User: The target is bovine gamma-aminobutyric acid receptor-associated protein-like 2: MKWMFKEDHSLEHRCVESAKIRAKYPDRVPVIVEKVSGSQIVDIDKRKYLVPSDITVAQFMWIIRKRIQLPSEKAIFLFVDKTVPQSSLTMGQLYEKEKDEDGFLYVAYSGENTFG

The starting design is a 68-residue minibinder: NHHHNVLKYSGKTEGDMIAELAIQIIHMFYRGMSPREVTREALDLSGDHARLRRLARRYVREYVRSQQ

How does it sit on the target?

Reply: All structures and binding changes here are computed predictions, not observations. The binder's second helix lays Ala22, Ile23 and Ile26 across a hydrophobic patch formed by target Pro52, Trp62 and Ile63. Binder Asp16 and Glu20 pair with basic side chains, while His27 and Tyr30 reach target Asp54. The fourth helix adds contacts around target Trp62 and Lys66.

User: The first step combines Asp16→Ala, Ile26→Arg and Tyr30→His. Asp16 pairs with target Lys46 and Arg67, Ile26 touches target Gln59, Trp62 and Ile63, and Tyr30 meets target Asp54 and Gln59. Does binding go down?

Reply: Yes, predicted binding falls sharply, and no reliable pose emerges. Removing salt bridges and pushing a charge into a hydrophobic patch could both contribute.

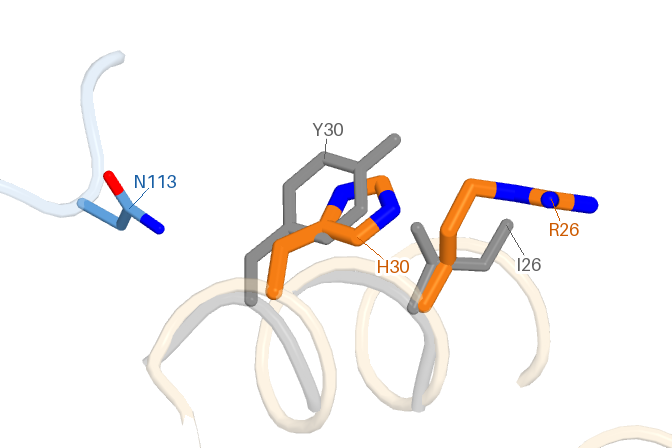
Tyr30→His and Ile26→Arg with target Asn113, the old binder overlaid on the new pose; old side chains are gray, new ones orange and target residues blue. In every panel, a dashed line is a polar contact in that particular model; a bond that most other predictions lack is treated as absent in the text.

User: Is binding diminished with Ala22→Arg, Ile26→Gln and Arg51→Thr? Ala22 touches target Trp62, Ile26 covers the patch, and Arg51 hydrogen-bonds to target Gln69.

Reply: Yes, it is predicted to be greatly diminished, with the binder's placement uncertain. Both steps make position 26 polar, suggesting it needs a hydrophobic side chain, though neither isolates it.

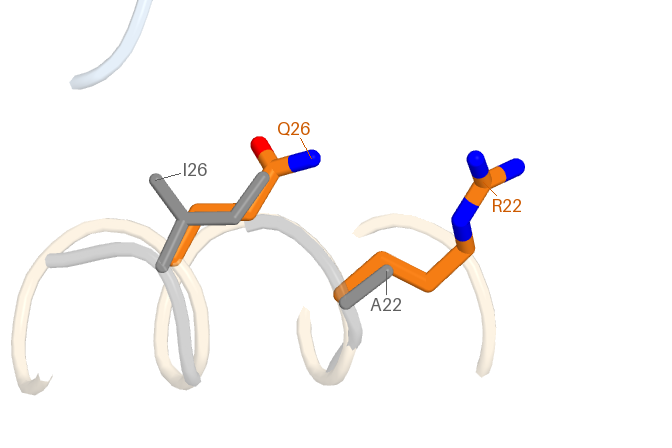
Ile26→Gln and Ala22→Arg, with the old binder overlaid on the new pose.

User: Tyr30→Asn replaces the ring that lies against target Asp54 and hydrogen-bonds to target Gln59. Stronger or weaker?

Reply: Much stronger in the prediction, so this becomes the template, the design that further changes build on. Asn30 keeps the hydrogen bond. Binder Ile26 gains target Ile55, Ala22 gains target Ile63, and the Gly15 backbone bonds to target Arg67. A smaller residue probably lets the helix settle closer.

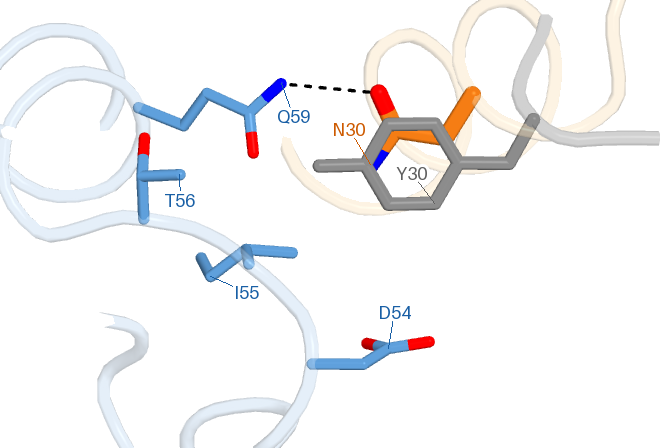
Tyr30→Asn beside target Asp54, Ile55, Thr56 and Gln59.

User: Imagine the template with Thr13→Glu, Ile18→Glu and Asn30→His. The old residues respectively graze target Arg67, touch Lys66 and bond to Gln59. How would affinity compare?

Reply: Predicted affinity is comparable, so the template stays. Glu13 makes no lasting contact, Glu18 pairs with target Arg67, and His30 bonds to target Gln59 and the Asp54 backbone. Lost contacts at binder Asp16 and Ala22 may offset these gains.

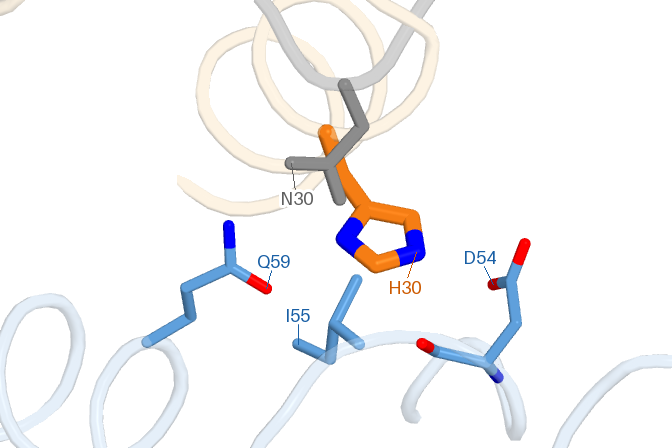
Asn30→His beside target Asp54, Ile55 and Gln59.

User: Ala22 rests against target Trp62 and Ile63. Is Ala22→Leu likely to harm binding?

Reply: No, it is predicted to be neutral and is not kept. Leucine also reaches target Lys66 and Arg67, but binder Gly15, Asp16 and Ile18 lose contacts with that pair, apparently an even trade.

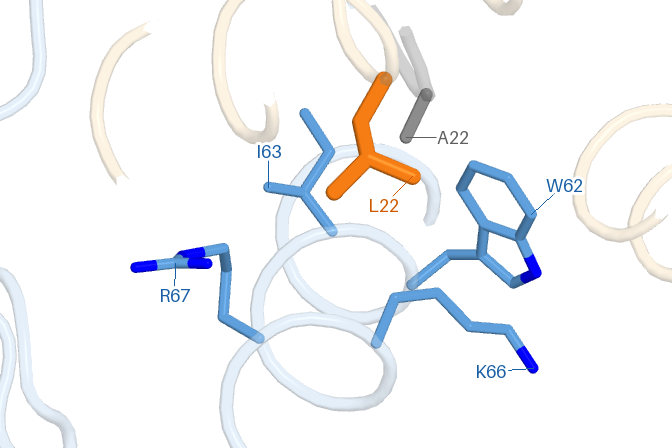
Ala22→Leu among target Trp62, Ile63, Lys66 and Arg67.

User: Ile23 sits against target Pro52 and Ile63. After Ile23→Met, does binding drop?

Reply: Yes, modelled binding drops. Methionine touches the same residues, but binder Glu20 loses its salt bridge to target Arg28. The longer, flexible chain may seat the helix less well than branched isoleucine.

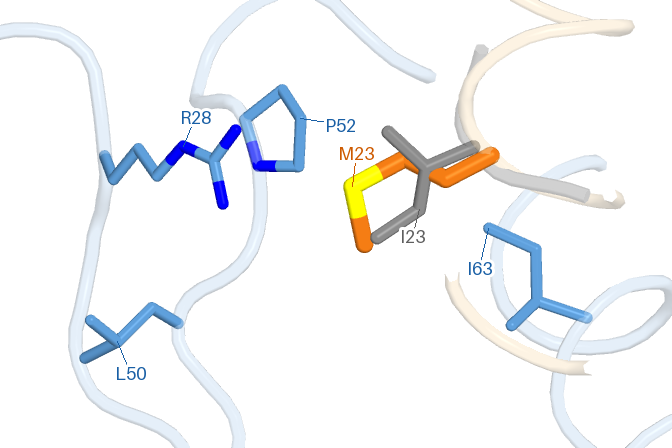
Ile23→Met with target Arg28, Leu50, Pro52 and Ile63.

User: Is binding diminished by Ile23→Trp at that same spot?

Reply: Yes, severely, according to the prediction. Tryptophan additionally reaches target Val51, Ile55 and Phe60, yet the links from Glu20 to target Arg28 and from Gly15 to target Arg67 disappear. Its bulk probably displaces the helix, so touching more residues need not help.

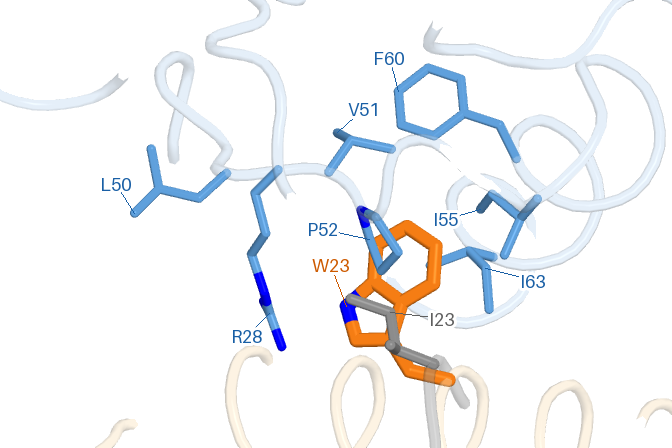
Ile23→Trp with target Arg28, Val51, Pro52, Ile55, Phe60 and Ile63.

User: Asp16→Glu lengthens the acid that bridges target Lys46 and Arg67. Stronger or weaker?

Reply: Weaker, as modelled. Glu16 pairs only with target Lys46, and binder Gly15 and Ile18 lose contacts too. The charge is unchanged, so aspartate's shorter reach probably fits better.

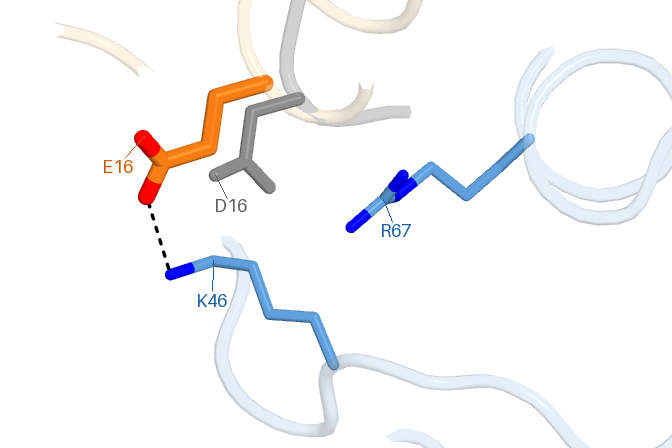
Asp16→Glu with target Lys46 and Arg67.

User: Suppose a step combines Gly15→Tyr, Ile23→Phe and Tyr59→Gln. Gly15 bonds to target Arg67, Ile23 touches target Pro52 and Ile63, and Tyr59 lies on target Trp62 and Lys66. How would affinity compare?

Reply: Expected affinity is far lower, with no trustworthy pose to explain why. Crowding by Phe23 would fit the tryptophan result, but the other changes may contribute.

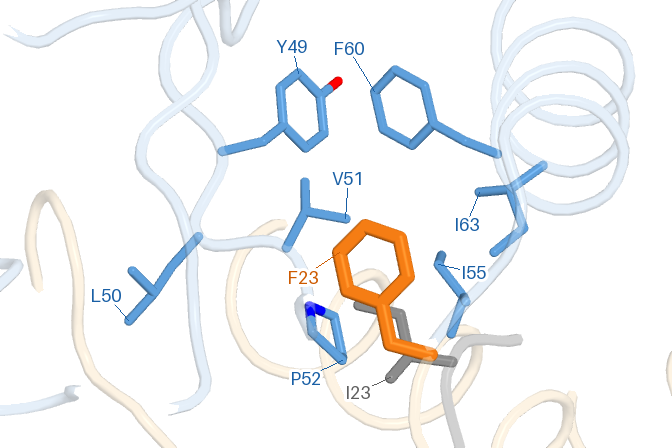
Ile23→Phe with target Tyr49, Val51, Pro52, Phe60 and Ile63.

User: Are Thr13→Trp, Asp16→Trp and Ala22→Val likely to be harmful together? Thr13 brushes target Arg67, Asp16 bridges target Lys46 and Arg67, and Ala22 meets target Trp62 and Ile63.

Reply: Yes, they are predicted to be very harmful. Trp13 finds no stable partner, Trp16 merely leans on target Lys46, and Val22 retains only target Trp62. Binder Ile23 and Ile26 also lose some packing. Removing the acid is a plausible cause, though not an isolated one.

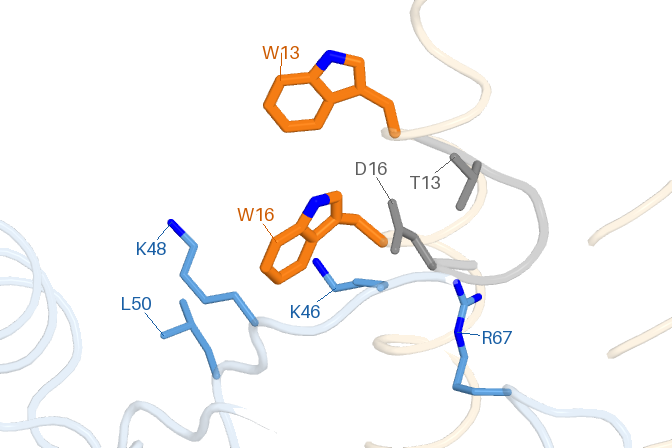
Asp16→Trp and Thr13→Trp with target Lys46, Lys48, Leu50 and Arg67.

User: Ala19 only skims target Ile63 and Arg67. Does binding go down after Ala19→Asp?

Reply: No, predicted binding goes up, and this becomes the template. Asp19 forms salt bridges with target Lys46 and Arg67. Another acid beside these positive charges seems to outweigh the losses, which include binder Asp16's bridge to that arginine.

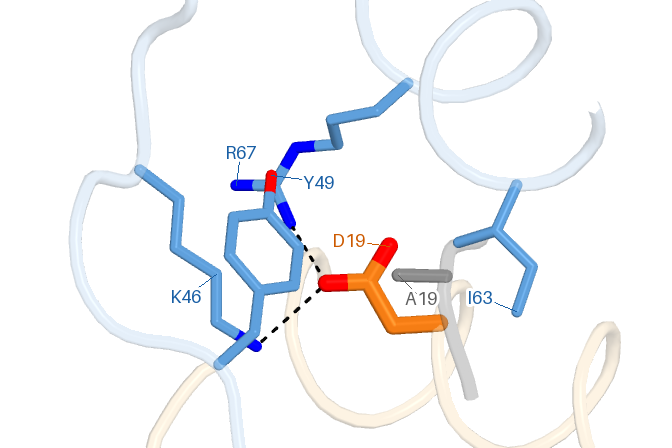
Ala19→Asp among target Lys46, Tyr49, Ile63 and Arg67.

User: Ser10 has no consistent contact with the target. Is binding diminished by Ser10→Phe?

Reply: No, computed binding is about level, and serine stays. The ring lies against target Tyr25 and Arg28, but these contacts bring no evident benefit.

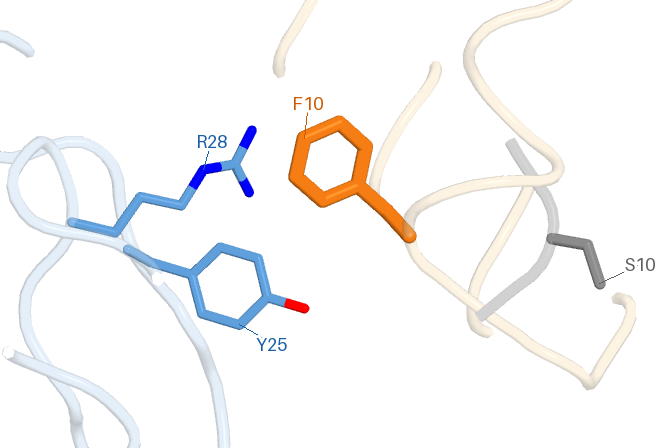
Ser10→Phe with target Tyr25 and Arg28, the old binder overlaid on the new pose.

User: Take Gly15→Gln, Asp19→Thr and His27→Leu. Gly15 bonds to target Arg67, Asp19 bridges target Lys46 and Arg67, and His27 touches target Pro52 and bonds to Asp54. Stronger or weaker?

Reply: Slightly stronger in the prediction, and all three enter the template. Gln15 keeps the backbone bond, Thr19 touches target Tyr49 and hydrogen-bonds to Arg67, and Leu27 retains only target Pro52. Binder Asp16 regains target Arg67, perhaps because a neighboring acid no longer competes. No single change can take the credit.

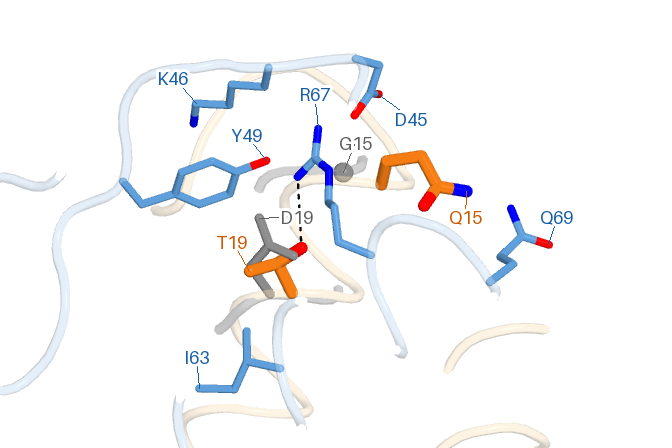
Asp19→Thr and Gly15→Gln with target Asp45, Lys46, Tyr49 and Arg67.

User: Imagine only Lys12→Gly, at a loop residue with no firm hold on the target. How would affinity compare?

Reply: Modelled affinity is roughly unchanged, so lysine stays. Glycine also has no partner, which probably explains the indifference, although binder Tyr9 now meets target Tyr25 and Arg28.

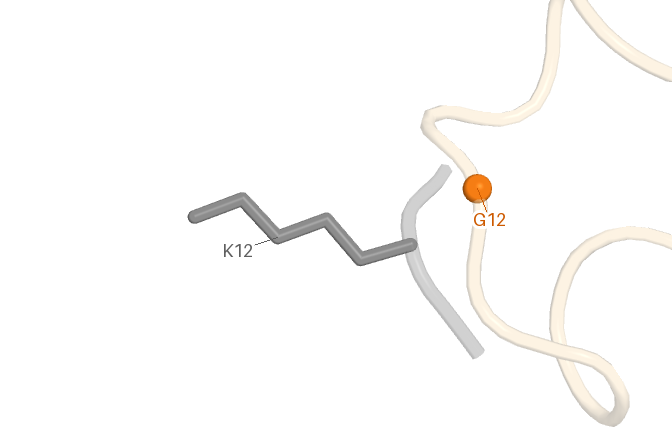
Lys12→Gly in the binder.

User: Would Tyr9→Lys, Gln15→Glu and Ala22→Leu harm binding? In the template, Tyr9 lacks a regular partner, Gln15 bonds to target Arg67, and Ala22 grazes target Trp62 and Ile63.

Reply: No, the combination is predicted to be neutral and is not kept. Lys9 stays free, and Leu22 spreads from target Trp62 to Arg67. Glu15 pairs with that arginine but approaches negatively charged target Asp45, while binder Asp16 loses a salt bridge. Gains and costs may cancel.

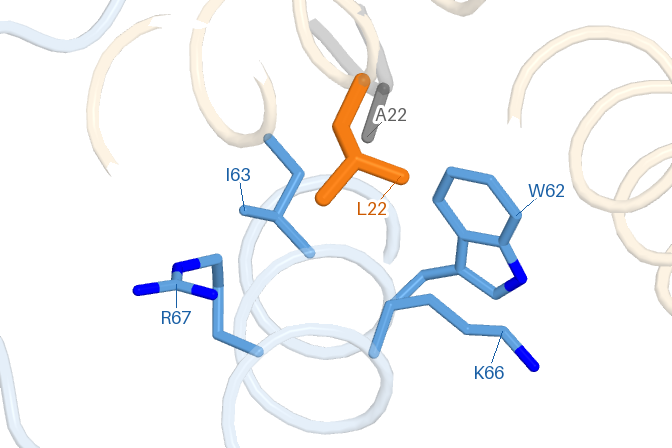
Ala22→Leu beside target Trp62, Ile63, Lys66 and Arg67.

User: Binder Tyr59 lies on target Trp62 and Lys66. Does binding go down with Tyr59→Gln alone?

Reply: No, predicted binding stays level, and the template stands. Glutamine hardly reaches target Trp62, so the ring appears dispensable. This points toward Gly15→Tyr or Ile23→Phe as the trouble in the earlier combination.

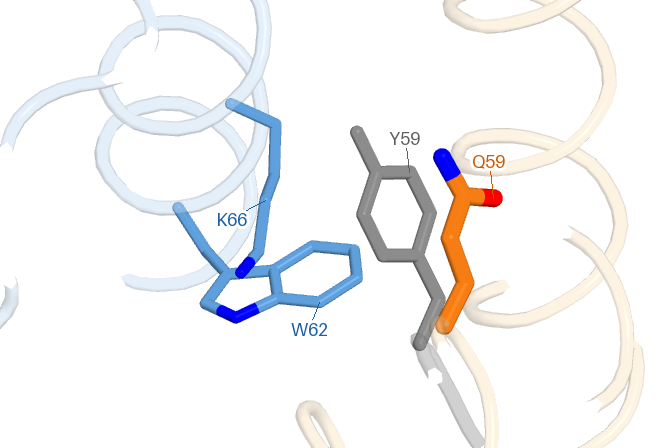
Tyr59→Gln with target Trp62 and Lys66.

User: Which design comes out best, and what does this target want?

Reply: The best carries Gln15, Thr19, Leu27 and Asn30, and is predicted to bind far better than the start: NHHHNVLKYSGKTEQDMITELAIQIILMFNRGMSPREVTREALDLSGDHARLRRLARRYVREYVRSQQ

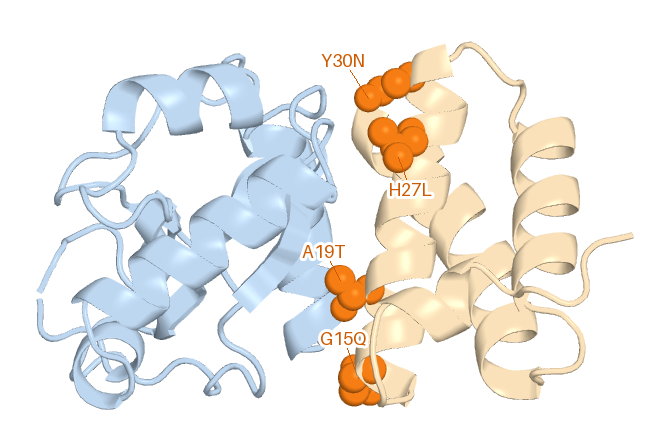
The final complex, with the target pale blue, the binder pale orange and side chains that differ from the start as orange spheres.

The predictions favor a closely seated second helix with a moderately sized hydrophobic center: Ile23 against target Pro52 and Ile63, and Ile26 against target Ile55, Trp62 and Ile63. At one end, they favor a short acid at binder position 16 and aspartate or threonine at 19, facing target Lys46 and Arg67, though threonine appears only alongside other changes. Binder Glu20 pairs with target Arg28. At the other end, small, polar Asn30 bonds to target Gln59 and gives the largest predicted gain.

They disfavor longer or aromatic side chains at binder position 23, lengthening or removing the acid at 16, tyrosine at 30 and, less certainly, polar residues at 26. Extra packing at binder positions 10 and 22 brings no clear predicted benefit.